Reshaping a minibinder against Elongin-B, swap by swap

A phenylalanine stands on a strand of arthropod Elongin-B, offering an aromatic ring beside backbone groups that can pair with another strand. A 67-residue minibinder meets this site with its own first strand and second helix.

Target sequence: MDVFLMIRRHKTTIFTDAKENTSVAELKRMIEGILKVRPHDQKLYNQDNEVMEDENTLQDYGIQMSTAKAQAPAQLGLALRDEHGEFEPLEITPYSSPPDLPEVMKNQEAANGQEQVA

Starting binder: QRYAAIITNLGEYSEKARKRGEKALKELLRELKKRPALLKMALPVIRQLIKNGVDFSARVVIDDDDQ

Predicted complex (target, then binder):
């Protein structure tokens, strides 16, 4: 029973699939392969921002084939342990929001002769 | 064999960022051709980033390489 996941942390989004009976511990191992962060340094949050326990399955959190589809994947949050050994707060930068503009010259004259009005 | 697509928002507004996003999308489409469900999940996010002129990086990770 395939389930589809969108795992978000800060400005990063990971898209992957799993099974309904995949454990949270196993999901952390998958994330380790991607981000090179040990499962012990990971904290996963379900769709209600509740901490997901390693011994539970995705199905235990209501993540199942009927609800976690490729067109509407389950959205999970991820927090990592910082350099002091403490977990950062869960923070997710919206991908639909304009990014912060560190300098106004981002509206630079990239006028390569192409108009964007049409 | 396990695949993941990773999108990272790099936070730059510009026409160059939009063009880089379109190139990155083309490459991601090529890499995810065999994994249409991952592509279906990632496309809306990538299209939104391109529409907003936001630079991003995209890569595919294969847990069991098919080398």
């Amino acid at each position: 029973m395939d389930v589809f996941l969108m795992i978000r942390r800060h400005k990063t989004t990971i898209f992957t699939d799993a099974k309904e009976n995949t454990s949270v511990a196993e999901l952390k191992r998958m994330i380790e392969g991607i981000l090179k962060v040990r499962p012990h340094d990971q904290k996963l949050y379900n769709q209600d921002n509740e901490v997901m326990e390693d011994e539970n399955t995705l199905q235990d959190y209501g993540i199942q084939m009927s609800t976690a589809k490729a067109q509407a994947p389950a959205q999970l949050g991820l927090a990592l342990r910082d350099e002091h050994g403490e977990f950062e707060p869960l923070e997710i930068t919206p991908y639909s929001s304009p990014p912060d503009l560190p300098e106004v010259m981002k509206n630079q004259e990239a006028a390569n002769g192409q108009e964007q009005v049409a | 064999q396990r695949y993941a697509a990773i999108i990272t928002n790099l936070g730059e507004y510009s026409e160059k960022a939009r063009k880089r996003g379109e190139k990155a999308l083309k490459e991601l489409l090529r890499e995810l051709k065999k994994r249409p469900a991952l592509l279906k999940m990632a496309l809306p996010v990538i299209r939104q980033l391109i529409k907003n002129g936001v630079d991003f990086s995209a890569r595919v990770v294969i847990d069991d390489d098919d080398q």

All structures and binding outcomes here are computational estimates, and none has been measured.

The phenylalanine is target F15. The binder's strand runs along target K11 to D17, while its helix reaches from target F4 and A70, across F15, to Y95. Every swap is in the binder, and each trial is compared with the current lead, initially the starting design.

Trial 1 is A5S+T8A. Binder A5 touches target F15 and pairs with its backbone, while T8 hydrogen-bonds to target T12. When these swaps enter the current lead, predicted binding is greatly weakened. The variant cannot be placed reliably. Adding a hydroxyl near the ring or removing one near T12 could be responsible.

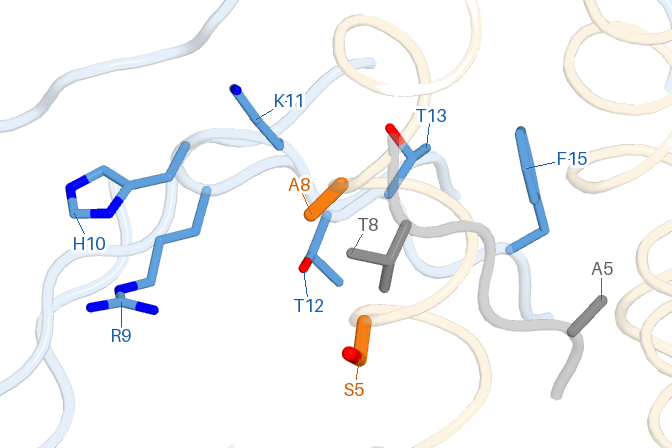
A5S+T8A laid onto the earlier pose near target T12 and F15, with old side chains gray, new ones orange and target residues blue. The close-ups each come from a single predicted structure, whose polar contacts are dashed; the text goes by what most predictions agree on, which may be fewer bonds.

Trial 2 is E12Q+Q48T. Binder E12 has no steady partner, and Q48, on the helix, rests against target S96. The computed verdict on binding is much worse. No trustworthy pose emerges, so the lost charge and the shorter, branched helix residue both remain suspects.

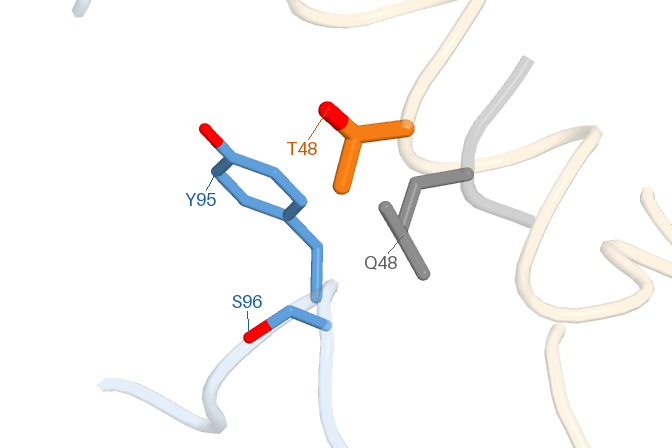
Q48T laid onto the earlier pose beside target Y95 and S96.

Trial 3 is M41I. The methionine stretches from the binder's helix to target F4, F15, T16, A70 and P73. The variant's modelled grip is looser than before. Its placement is uncertain, but isoleucine branches close to the backbone and may fit poorly where a flexible chain can adapt.

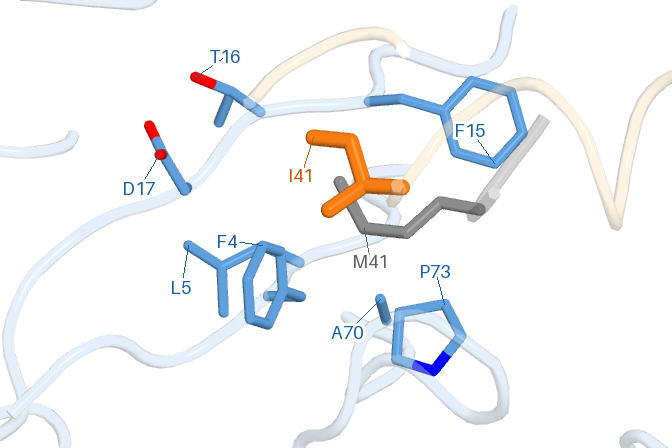
M41I among target F4, F15, T16, A70 and P73.

Trial 4 is I7R+E15D. Binder I7 pairs with the backbone of target T13 and touches target F15, while the binder's loop residue E15 has no regular contact. My read of the prediction is probably a large loss in affinity. No dependable pose results. A charge beside the ring is a plausible cause, though E15D is not cleared.

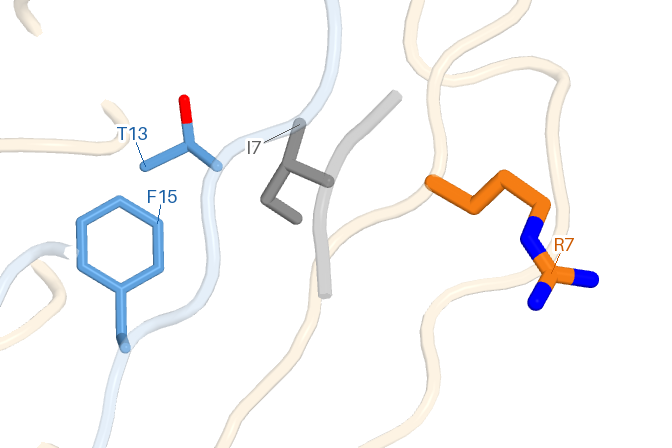
I7R laid onto the earlier pose near target T13 and F15.

Trial 5 is M41A+V45T. Binder M41 has the broad reach just described, and V45, a helical turn away, touches target F15 and Y95. With both introduced, predicted binding improves, and this becomes the current lead. A41 touches only target A70, T45 keeps valine's partners, and binder R35 gains a salt bridge with target D17. Less bulk may let the helix settle more comfortably, but neither swap can be credited alone.

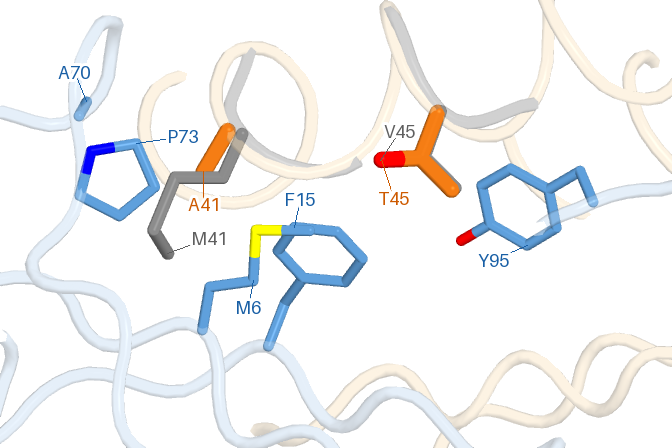
M41A+V45T, with the old binder laid onto the new pose, near target F15, A70 and Y95.

Trial 6 is T8I. In the current lead, this strand threonine only grazes target K11 and T12. The computed verdict is greatly improved binding, and T8I is carried forward. I8 lies against target F15 and pairs with the backbone of target T13, as the strand slips by one residue. Binder I6 now pairs with target F15, A4 takes over Y3's bond to target T16, and Y3 replaces R2 against target M30. A hydrophobic side chain at position 8 probably favors this alignment by covering the ring.

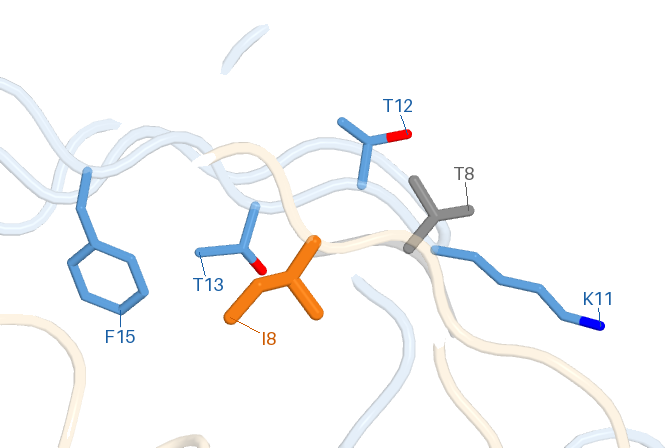
T8I beside target K11, T12, T13 and F15.

Trial 7 is Y3L. The tyrosine leans on M30 in a target helix. The variant's predicted grip is no tighter or looser than before, so Y3 stays. Leucine touches target M30 and I34, and binder A5 also reaches I34. This patch seems content with either kind of hydrophobic surface.

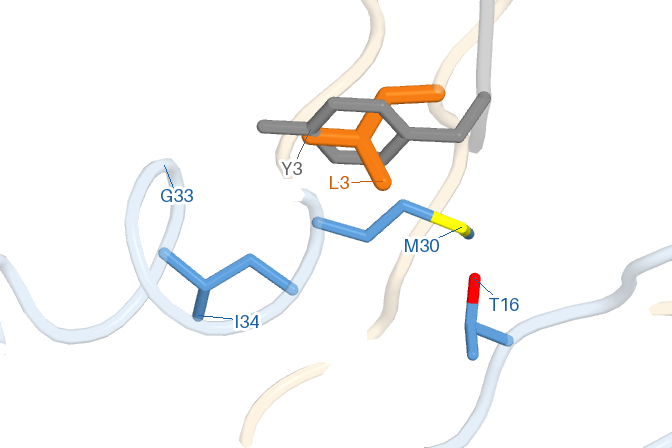
Y3L near target M30 and I34.

Trial 8 is I8V+Q48M. Binder I8 meets target T13 and F15, and Q48 now rests on target Y95. I read the prediction as a probable large loss in affinity. The model finds no convincing arrangement. Valine may be too short to cover the ring, although the methionine could also contribute.

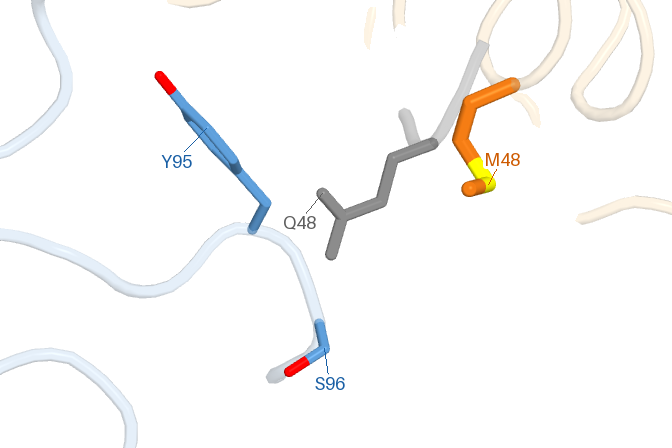
Q48M laid onto the earlier pose beside target Y95 and S96.

Trial 9 is I8Q+L38V. Binder I8 covers target F15 from the strand, while L38 touches target F15 and T16 from the helix. When both are swapped, predicted binding weakens sharply. Q8 hydrogen-bonds to target T12, V38 only brushes target F4 and F15, and the strand slides back toward its starting alignment. Like threonine, polar glutamine seems to prefer T12 to the ring, though the shortened residue 38 may share the blame.

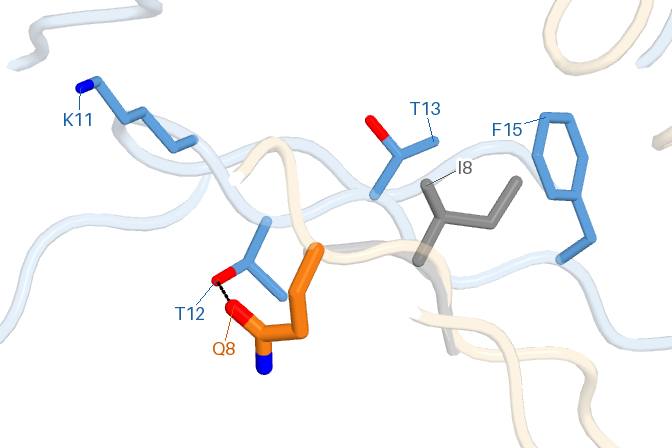
I8Q near target T12, T13 and F15.

Trial 10 is I8L, again changing the residue that meets target T13 and F15. The computed verdict on binding is steady, and I8 stays. Leucine preserves both the backbone pairing and the ring contact, and binder K40 picks up target Q71. Size and hydrophobicity appear to matter more here than the branching pattern.

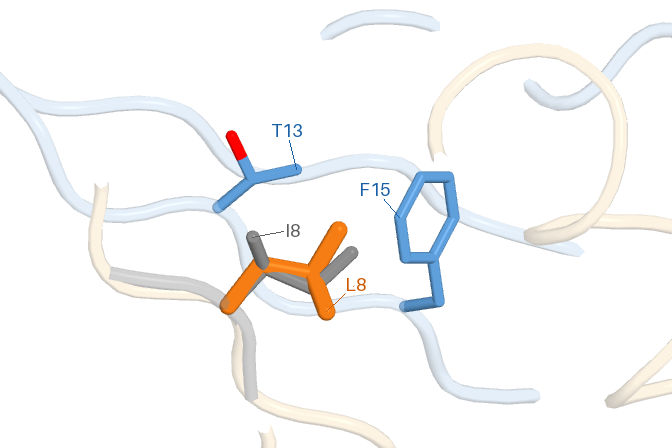
I8L beside target T13 and F15.

Trial 11 is A4L+A42G. Binder A4 bonds through its backbone to target T16, and A42 touches target F15. The modelled grip is looser than before. L4 keeps the bond, but G42 hardly reaches the ring, and binder I7 loses target I14. New contacts from binder K40 and N52 do not compensate. Glycine removes a methyl group and tends to destabilize helices, making it the likelier culprit.

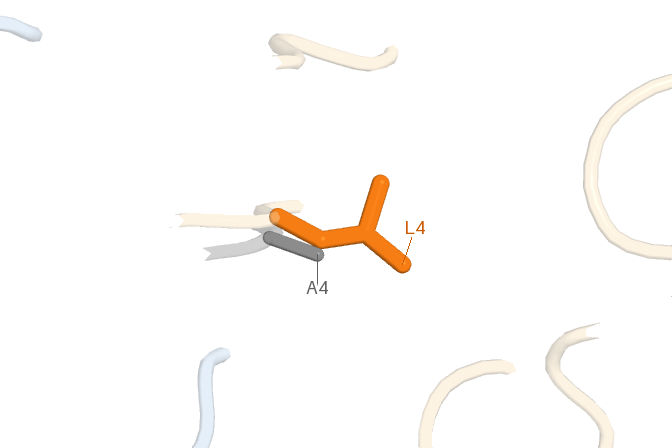
A4L, with no target residue close enough to be drawn.

Trial 12 is I6L+G11S. On the binder's strand, I6 pairs with the backbone of target F15, and G11 has no lasting contact. My read is probably a large drop in predicted affinity. L6 keeps the pairing and adds contact with F15, S11 finds no partner, and binder L38 loses target T16. These modest changes do not explain so large a loss.

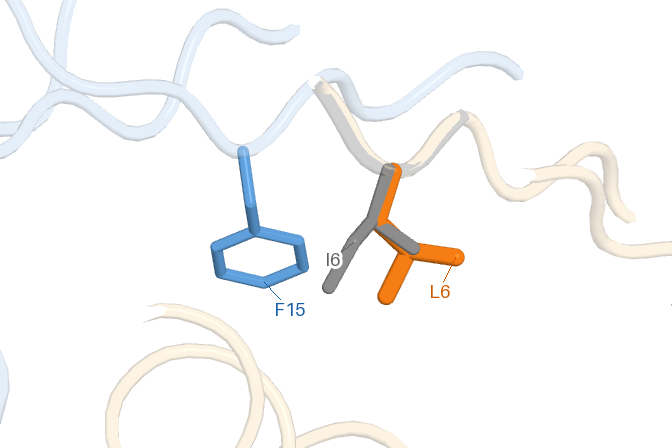
I6L beside target F15.

Trial 13 is E12I+L38F. Binder E12 still lacks a steady partner, while L38 touches target F15 and T16. With this pair introduced, computed binding is much weaker. F38 keeps leucine's partners, I12 skims target S96, and binder A41 gains target F4. However, binder I7, I8 and L10 lose target I14, F15 and T93, respectively. The bulky new ring may crowd the strand away, though E12I is not excluded.

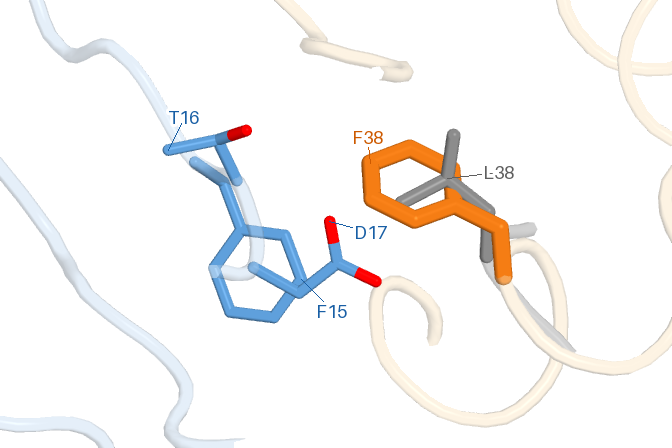
L38F, with the old binder laid onto the new pose, near target F15, T16 and D17.

Trial 14 is A41M+L49F. On the binder's helix, A41 touches target A70 and L49 touches target Y95. The predicted verdict is worsened binding. Methionine regains its broad reach, F49 stays on Y95, and binder E12 forms a salt bridge with target K11, while binder L10 loses target T93. Either larger residue may seat the helix less well; more contacts need not mean a better fit.

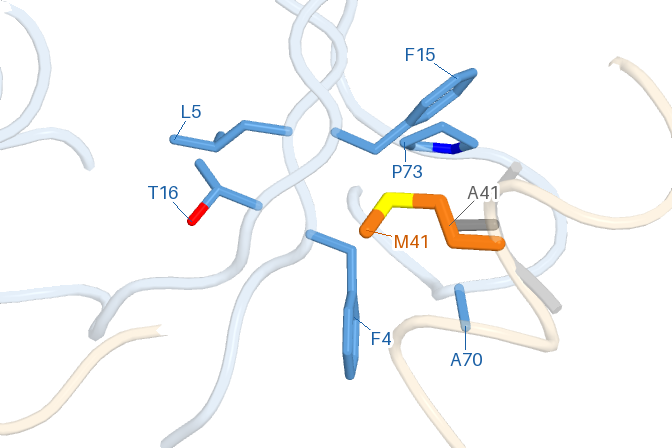
A41M among target F4, F15, T16, A70 and P73.

Trial 15 is Q48E. The glutamine lies against target Y95. The variant's expected grip is essentially unchanged, so Q48 stays. Glutamate holds the same contact, and binder K40 gains target Q71. Its similar length and shape probably suffice, with the charge making little difference.

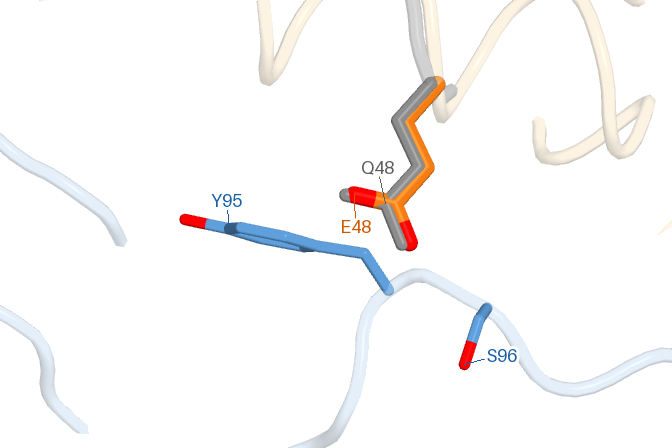
Q48E beside target Y95 and S96.

Trial 16 is I6G+T45L. Binder I6 pairs with target F15, and T45 touches target F15 and Y95. I read the calculation as a probable steep loss in affinity. No reliable complex is modelled. Glycine may make the strand too flexible, or leucine may overfill the space beside the two rings.

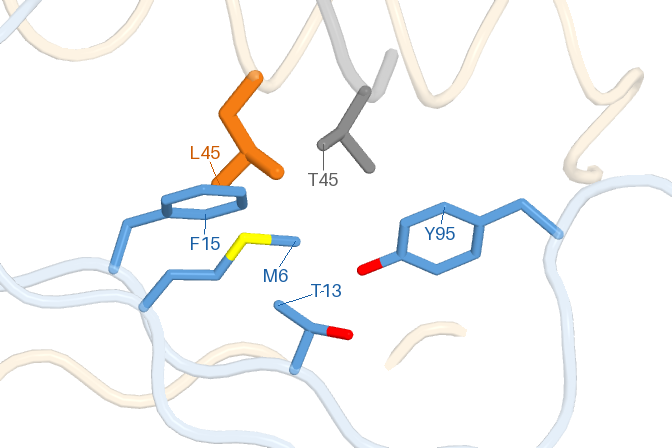
T45L laid onto the earlier pose near target M6, F15 and Y95.

Trial 17 is L10A+A24I. Binder L10 pairs with the backbone of target K11 and touches target K11, T93 and Y95, while A24, in the binder's first helix, has no steady target contact. When both are introduced, predicted binding improves, and the pair is kept. A10 retains the backbone bond and the Y95 contact, and I24 makes no regular contact either. The contacts do not explain the gain; relieved crowding at position 10 or firmer internal packing at 24 might.

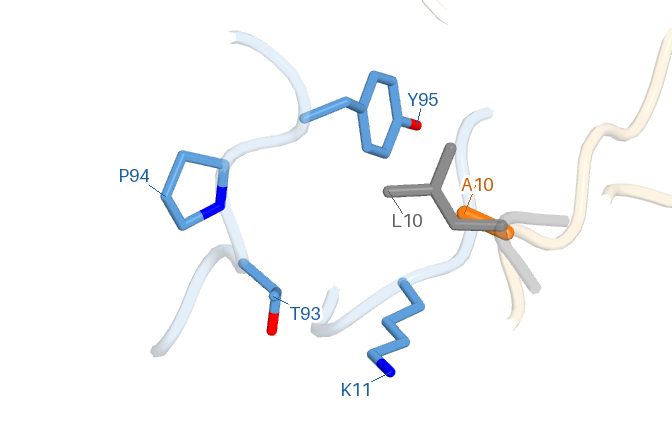
L10A near target K11, T93 and Y95.

The best design overall carries T8I+L10A+A24I+M41A+V45T. Its interface is confidently modelled, and its predicted binding is far better than the start's.

Final binder: QRYAAIIINAGEYSEKARKRGEKILKELLRELKKRPALLKAALPTIRQLIKNGVDFSARVVIDDDDQ

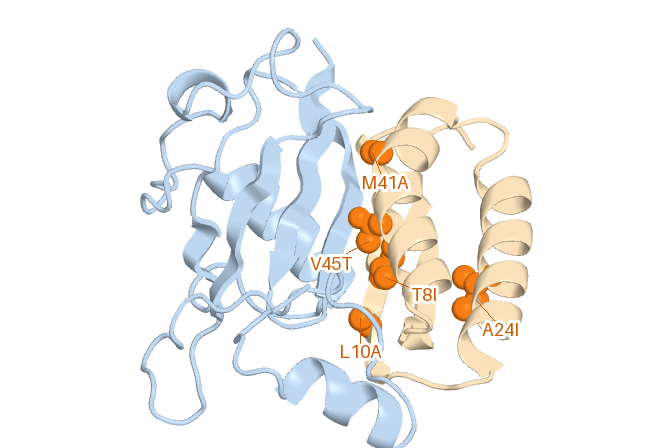
The whole final complex, with the target pale blue, the binder pale orange and side chains that differ from the start as orange spheres.

For this target, the predictions favor a paired strand and a helix that together cover F15. Binder positions 4, 6, 8 and 10 supply backbone bonds to target T16, F15, T13 and K11. Position 8 is the clearest side-chain preference: isoleucine or leucine, rather than a polar residue. Hydrophobic residues at binder positions 3 and 7 cover target M30, I34 and I14.

On the binder's helix, the favored combination is leucine at 38, small residues at 41, 42 and 45, and leucine at 49 against target Y95, with glutamine or glutamate at 48. The predictions discourage isoleucine at 41. They also caution against glycine at 6 or 42, arginine at 7, resizing residue 38 and adding bulk to the helix face, although those warnings come from paired swaps whose effects cannot be separated.